# A minibinder against bacterial D-mannonate oxidoreductase

The starting design is a 78-residue minibinder that lays its first strand alongside a strand of the target, a bacterial D-mannonate oxidoreductase. All structures and outcomes here are model predictions, untested by experiment.

Target sequence: MFNNLGTDSGSDTMNDFEVAVHFSKIGIRVNAIAPGFLVTAQNAALLKNPDGTLTDRSHKILNSTPMGRFGEPEELIGALLFLVNEDASSFINGVVFPIDGGFLAYLGV

Starting binder: PPPSFRSLVFIPNPADGTSIIFNSNGRIIGVLPRGSSPEDRDRQYREILRKIVAALEEDGDDPESRRILEAAKRALAA

In silico complex, binder last:
């Protein structure tokens, strides 16, 4: 599901200004969560060499992630519940909420 | 019960460009392919609107859900 081993520009997300504006006219708020690099059952084999050590690619990702680890899909749930909760987020519309262990803020190439 | 469609949350998968769409109850209402053109986005918006209309016609009794349903129907008719 969240097989996020690459990055994408904000312009390709479904949280662009046009989507949020369109649904706002019918009374629906629209927001997005931008996951960082998550570990899933589907991608776990891509993160490690056959001997169980991390690949060079995995090390580069972790070196660019200030929290020094991959995320888990379950770590998106809190943000999802916050963004849908009218009592907590009623004036939040059209935002992209990064959950990436600091990756975007660092961009340490 | 709380309205199912007061908000949507999109979670993109950058590996393939699809987005998973969650409603106000945290349920998946659809998966959208990567669409970059205005025509792709209009088609996707209308597809989501049709899903919303179908769900609210079946189970949208509260006043806010009824308002959203009627607005969604008008948007599809335009």
């Amino acid at each position: 599901m969240f097989n996020n081993l690459g990055t994408d520009s904000g312009s390709d997300t479904m949280n662009d200004f046009e989507v949020a504006v369109h649904f706002s006219k019918i009374g629906i708020r629209v927001n997005a969560i931008a996951p960082g690099f998550l570990v899933t059952a589907q991608n776990a084999a891509l993160l490690k060499n056959p001997d169980g050590t991390l690949t060079d690619r995995s090390h580069k990702i972790l070196n660019s992630t200030p929290m020094g680890r991959f995320g888990e899909p379950e770590e998106l749930i809190g943000a999802l519940l916050f963004l849908v909760n009218e009592d907590a987020s009623s004036f939040i519309n059209g935002v992209v909420f990064p959950i990436d262990g600091g990756f975007l803020a660092y961009l340490g190439v | 019960p709380p309205p199912s469609f007061r908000s949507l949350v999109f979670i993109p998968n950058p590996a393939d460009g699809t987005s998973i769409i969650f409603n106000s109850n945290g349920r998946i209402i659809g998966v959208l392919p990567r669409g970059s053109s205005p025509e792709d986005r209009d088609r996707q918006y209308r597809e989501i609107l049709r899903k919303i209309v179908a769900a609210l016609e079946e189970d949208g009794d509260d006043p806010e859900s009824r308002r959203i349903l009627e607005a969604a129907k008008r948007a599809l008719a335009a």

The binder's Arg6, Leu8 and Phe10 form backbone hydrogen bonds with the target's Arg29, Asn31 and Ile33. Beside this pairing, the binder's first helix gathers Tyr45, Ile48, Leu49 and Ile52 around target Phe23, and its second helix reaches target Ile26 and Ile28. Each candidate mutates the best design so far and is compared with it; only improvements are carried forward.

## The strand pairing and the helices beside it

The first candidate is Arg6→Tyr, and the modelled interface deteriorates sharply. In the binder's first strand, Arg6 pairs through its backbone with target Arg29 and forms a salt bridge with target Glu86. With tyrosine, no reliable pose emerges. A rigid ring may fit poorly where a flexible, charged chain sits, though the cause cannot be traced without a pose.

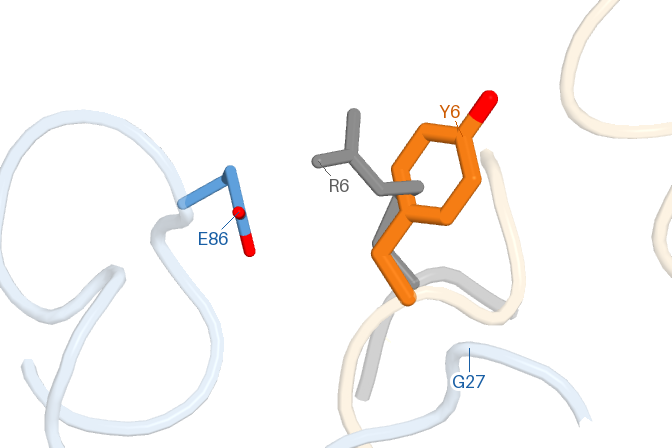
Arg6→Tyr near target Gly27 and Glu86, with the old side chain in gray, the new one in orange and target residues in blue. These views use one predicted model apiece and draw its polar contacts as dashes; the text follows the consensus of the predictions, so the two can differ.

Arg41→Gln and Ala71→Ile, one in each binder helix, together bring a large deterioration. Arg41 only grazes target Asp16 and Glu18, and glutamine grazes Asn15 and Asp16. Isoleucine rests on target Ile26 as alanine does. The binder shifts, gaining contacts through Ser7 and Pro12 but losing the Arg6 salt bridge and Tyr45's contact with target His22. Lost charge near acidic residues or added bulk could be responsible.

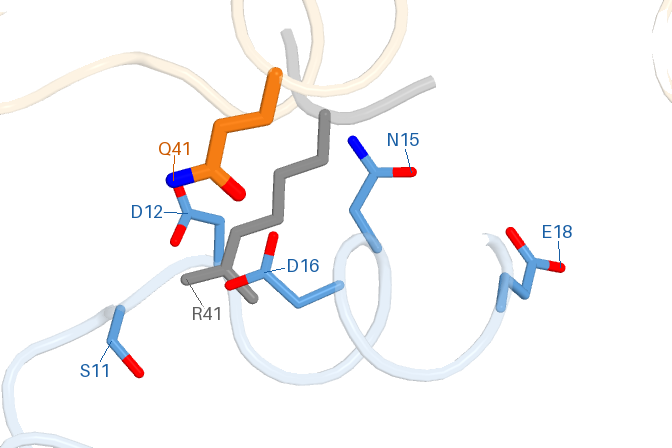
Arg41→Gln near target Asn15, Asp16 and Glu18.

With Tyr45→Leu in the first helix, the modelled interface deteriorates. Tyrosine lies against target His22 and Phe23; leucine keeps Phe23 and touches Val19 but loses His22. Binder Pro12 also meets target Pro35. A broad aromatic ring probably covers the two target rings better than a branched aliphatic chain can.

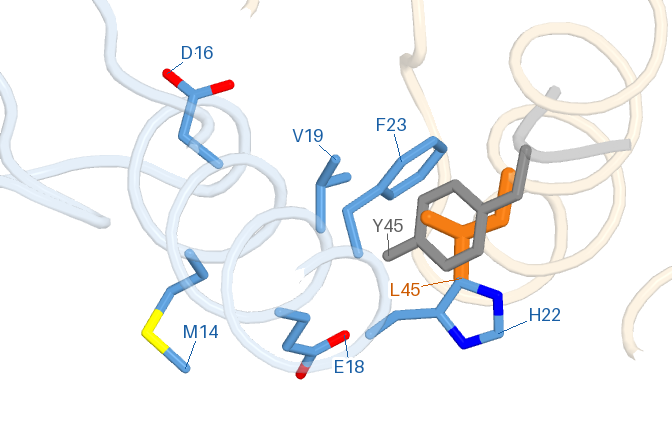
Tyr45→Leu among target Val19, His22 and Phe23.

Combining Pro14→Leu and Arg41→Leu makes the modelled interface deteriorate severely. Pro14, in a binder loop, rests on target Asn4, while Arg41 lies at the fringe of Asp16 and Glu18. The variant cannot be placed with confidence. It gives up both proline's backbone restraint and a positive charge near acidic residues, and either might matter.

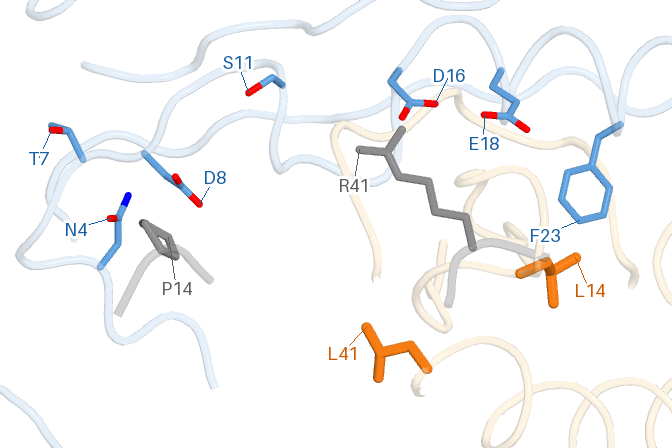
Pro14→Leu and Arg41→Leu laid onto the earlier design's pose, near target Asn4, Asp16 and Glu18.

## Side chains along the first strand

Val9→His causes a large deterioration. Binder Val9 sits against target Ile33, Leu80 and Leu83, and histidine leaves no dependable pose. Valine favors strand geometry and offers a compact nonpolar surface, so a larger, polar ring is probably a poor match for this hydrophobic patch.

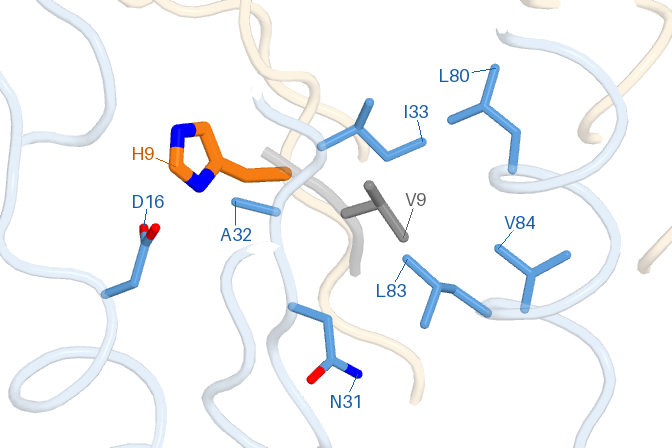
Val9→His beside target Ile33, Leu80 and Leu83.

The modelled interface also deteriorates with Phe5→Leu, though less steeply. Both side chains merely brush target Ile28, so local contacts explain little. The binder moves: its Pro1 reaches target Gly27 and its Ser7 reaches Leu83 and Val84, while the Arg6 salt bridge and Leu8's packing on target Phe23 disappear.

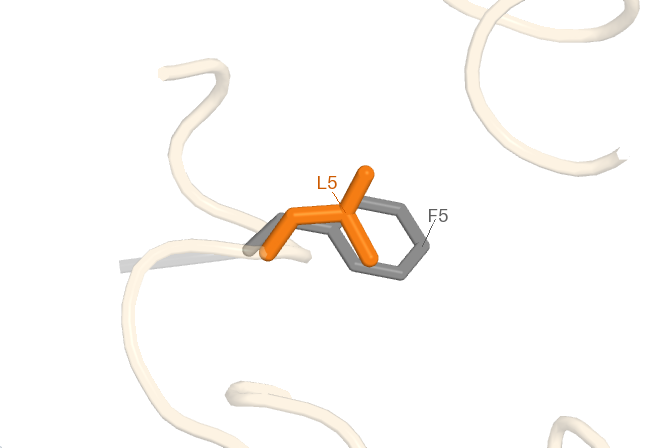
Phe5→Leu, with no target residue close enough to be drawn.

Next comes Ile11→Ala, under which the modelled interface deteriorates greatly. Binder Ile11 covers target Ile33 and Pro35 at the far end of the pairing, and the alanine variant has no convincing pose. A lone methyl group presumably covers too little of that surface, and alanine is also less inclined to form a strand.

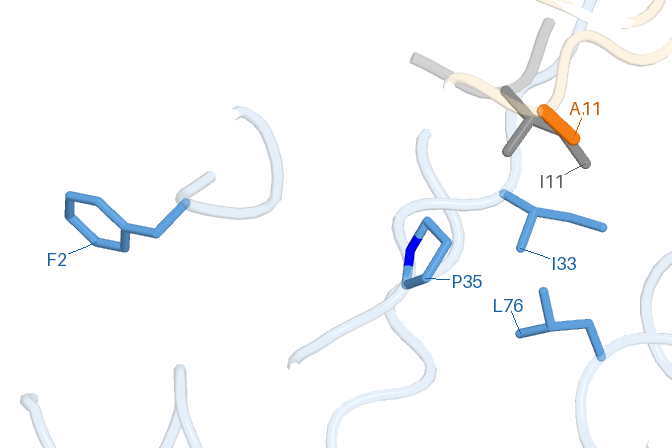
Ile11→Ala near target Ile33, Pro35 and Leu76.

## The binder's loops and the helix face

Two binder loop mutations, Ser24→Trp and Arg34→Tyr, together improve the modelled interface. The serine only skims target Val84, and tryptophan skims Ile28 and Val84. Arg34 has a salt bridge with target Asp8, whereas tyrosine makes no lasting contact.

The clearer changes lie elsewhere. Binder Phe5 now settles against the target's Ser24, Gly27 and Ile28, while Arg6 lets go of Glu86 and Ser7 leaves Arg29. The new Phe5 packing may outweigh the lost salt bridges, but neither mutation can be credited alone. Both are kept in the best design so far.

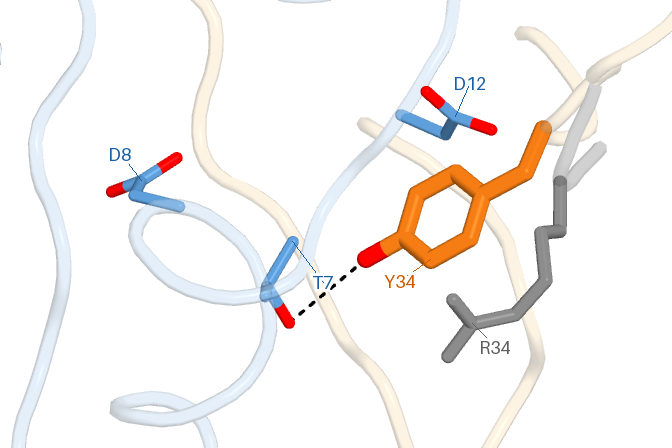
Arg34→Tyr near target Thr7, Asp8 and Asp12.

Tyr45→Phe leaves the modelled interface essentially unchanged. In this background, binder Tyr45 contacts target Val19, His22 and Phe23. Phenylalanine keeps these and adds Glu18, and binder Phe10 picks up target Ala32. Set beside the leucine result, this suggests that the ring matters and the hydroxyl is dispensable. Tyrosine stays.

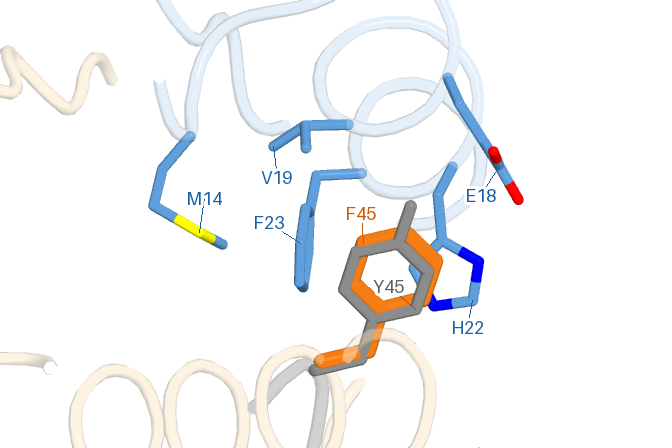
Tyr45→Phe among target Glu18, Val19, His22 and Phe23.

## The first strand and its surroundings

A large deterioration follows Phe5→Ser with Ala72→Gln. Binder Phe5 now packs against target Ser24, Gly27, Ile28 and Arg29 and makes a backbone hydrogen bond to Glu86, while Ala72, in the second helix, hardly reaches target Ile26. The variant has no trustworthy pose. Small, polar serine is unlikely to replace the ring's packing, although the glutamine may contribute too.

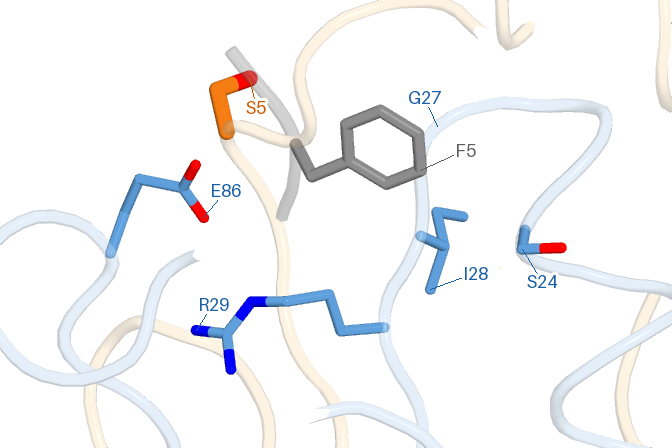
Phe5→Ser near target Ser24, Gly27, Ile28, Arg29 and Glu86.

When Arg6→Tyr accompanies Tyr45→Phe, the modelled interface deteriorates sharply. Phe45 preserves the tyrosine's contacts, but position 6 loses its backbone bond to target Gly27, keeping the one to Arg29. Binder Phe5 also comes away from target Ser24, Ile28 and Arg29. Since Tyr45→Phe alone is neutral, Tyr6 is the likely cause. The Glu86 salt bridge is already absent in this background, so the ring more probably disturbs how this end of the strand sits.

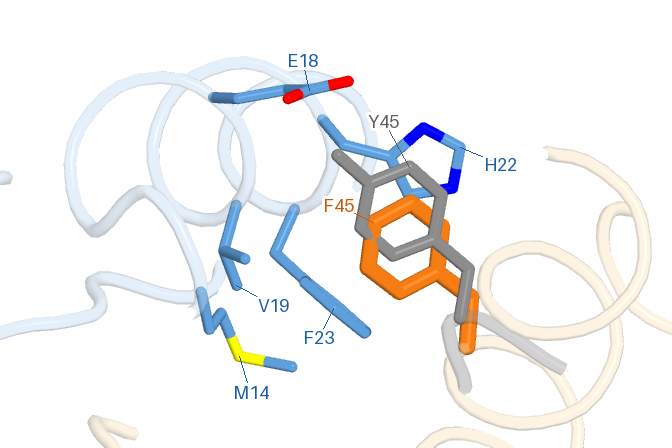
Tyr45→Phe beside target Val19, His22 and Phe23.

Arg6→Gln with Ala71→Gly produces a steep deterioration. Glutamine retains the backbone bonds to target Gly27 and Arg29, while glycine nearly loses alanine's contact with target Ile26. New contacts from binder Ser4, Ser7 and Phe10 do not compensate. Glycine removes a methyl group and tends to destabilize helices, but its effect cannot be separated from the loss of arginine.

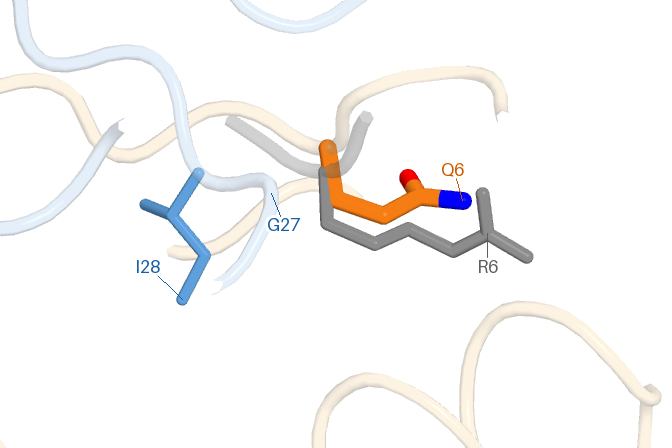
Arg6→Gln near target Gly27 and Ile28.

On its own, Phe5→His makes the modelled interface deteriorate greatly. Histidine rests on target Glu86, abandoning phenylalanine's contacts from Ser24 to Arg29, although binder Ser7 and Leu8 gain contacts with target Arg29 and Val30. An aromatic ring is apparently not enough; the site seems to prefer the nonpolar face of phenylalanine.

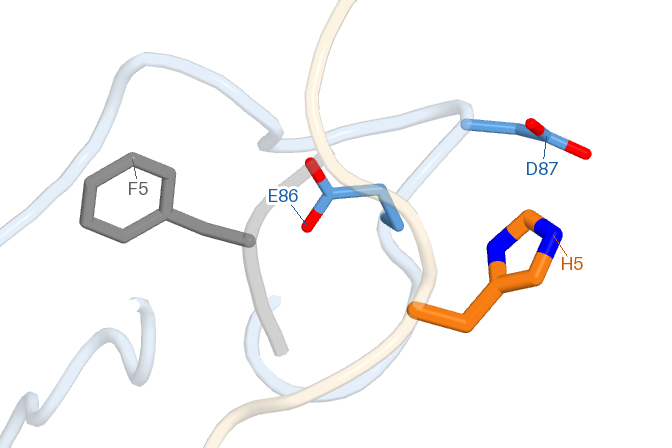
Phe5→His near target Glu86 and Asp87, with the old binder laid onto the new pose.

The pair Val9→Tyr and Ser37→Leu brings a severe deterioration. Binder position 37, in a loop, has no lasting target contact either way. Val9 touches target Ile33, Leu80, Leu83 and Val84, whereas tyrosine keeps only Leu80. Binder Leu8 and Phe10 gain contacts, but Phe5, Ile11 and Phe22 lose their hold on target Ser24, Ile33 and Leu80, respectively. As with histidine, a ring may be too bulky here, though Leu37 is not tested separately.

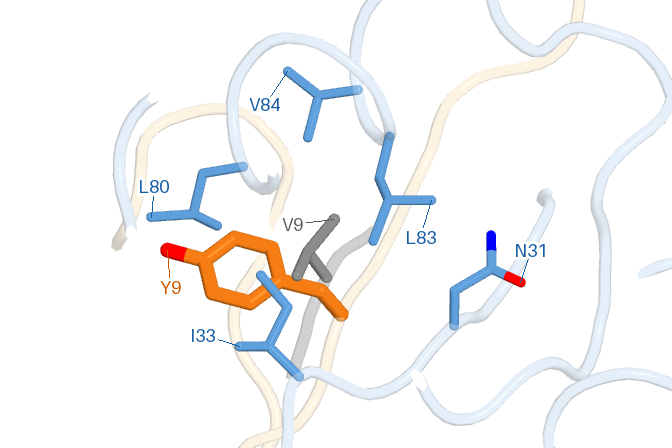
Val9→Tyr beside target Ile33, Leu80, Leu83 and Val84.

With Phe5→Leu and Pro12→Gln, the modelled interface deteriorates heavily. Pro12 only brushes target Ile33 and Pro35. Glutamine, which has the backbone NH that proline lacks, extends the pairing at Ile33, packs against Ala32 and Ala34, and hydrogen-bonds to Asp16. Leu5, however, merely grazes target Gly27, Arg29 and Glu86, and binder Tyr45 loses target Phe23. Gains at one end of the strand seem not to repay the lost packing, though the mutations' separate effects remain uncertain.

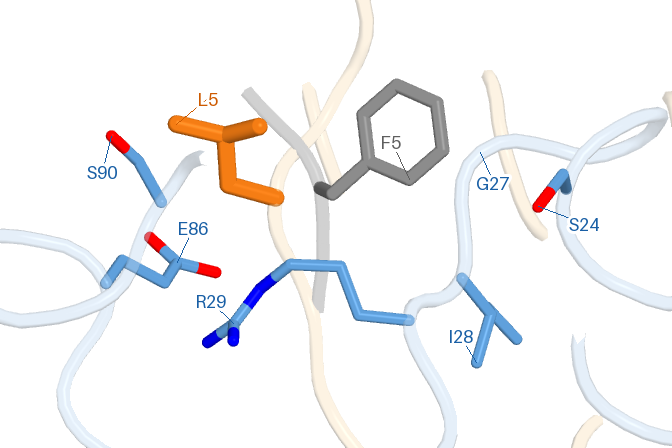
Phe5→Leu near target Ser24, Gly27, Ile28, Arg29 and Glu86.

## The helix rim and the strand's nonpolar contacts

Gln44→Tyr improves the modelled interface. Gln44, in the binder's first helix, makes no consistent target contact, whereas tyrosine reaches Met14 in a target loop. Methionine's flexible, sulfur-containing chain packs well against aromatic rings, so the gain plausibly comes from extending the nonpolar interface. Tyr44 joins the best design so far.

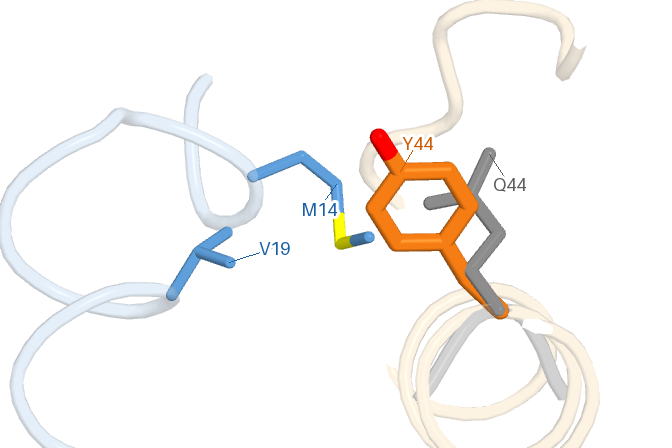
Gln44→Tyr near target Met14 and Val19.

Phe5→Trp with Val9→Ser leads to a large deterioration. Binder Phe5 fills the site around target Gly27 and Ile28, and Val9 the patch around Leu80; with both replaced, no reliable pose remains. Tryptophan may be too large for the first and serine too polar for the second, but the blame cannot be divided.

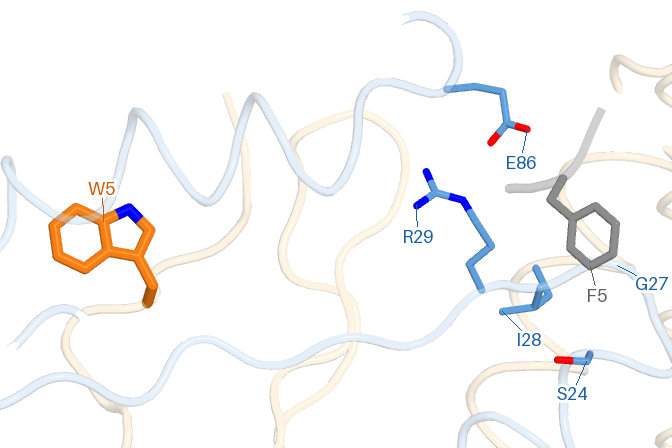
Phe5→Trp laid onto the earlier design's pose, near target Ser24, Gly27, Ile28, Arg29 and Glu86.

## What this target wants from a binder

The best design overall carries Ser24→Trp, Arg34→Tyr and Gln44→Tyr. Its modelled interface improves on the starting one and is predicted with confidence.

Final binder: PPPSFRSLVFIPNPADGTSIIFNWNGRIIGVLPYGSSPEDRDRYYREILRKIVAALEEDGDDPESRRILEAAKRALAA

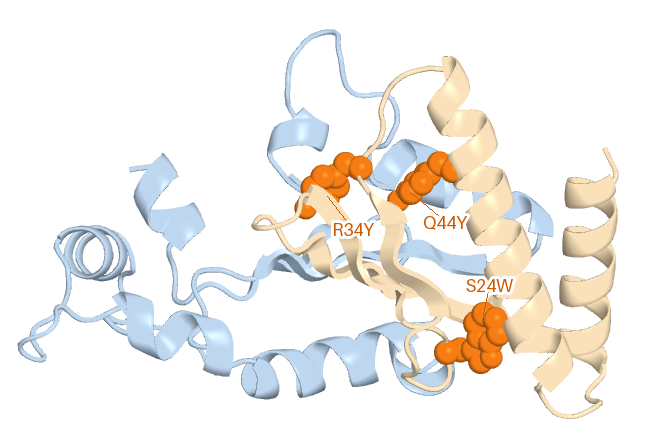
The whole final complex, with the target in pale blue, the binder in pale orange and the side chains that differ from the start as orange spheres.

The predictions favor a binder strand paired with the target from Gly27 to Ile33 and supported by closely fitted nonpolar side chains. They favor phenylalanine at binder position 5 against target Gly27 and Ile28, compact valine at 9 against Leu80 and its neighbors, and isoleucine at 11 over Ile33 and Pro35. Arginine remains the preferred residue at 6, even without its salt bridge.

On the binder's helices, they favor tyrosine or phenylalanine at 45, which surrounds target Phe23 together with Ile48, Leu49 and Ile52, and tyrosine at 44 to reach target Met14. Arg41, which forms a salt bridge with target Glu18 in the final model, and Ala71, against target Ile26, look worth keeping, although they are only mutated alongside other residues. Likewise, the binder's Trp24 and Tyr34 are supported only as a pair.

The models disfavor replacing Phe5, placing a ring at 6, putting bulky or polar residues at 9, trimming Ile11 to alanine and removing the ring at 45. Extra contacts elsewhere do not rescue the candidates that give up this central packing.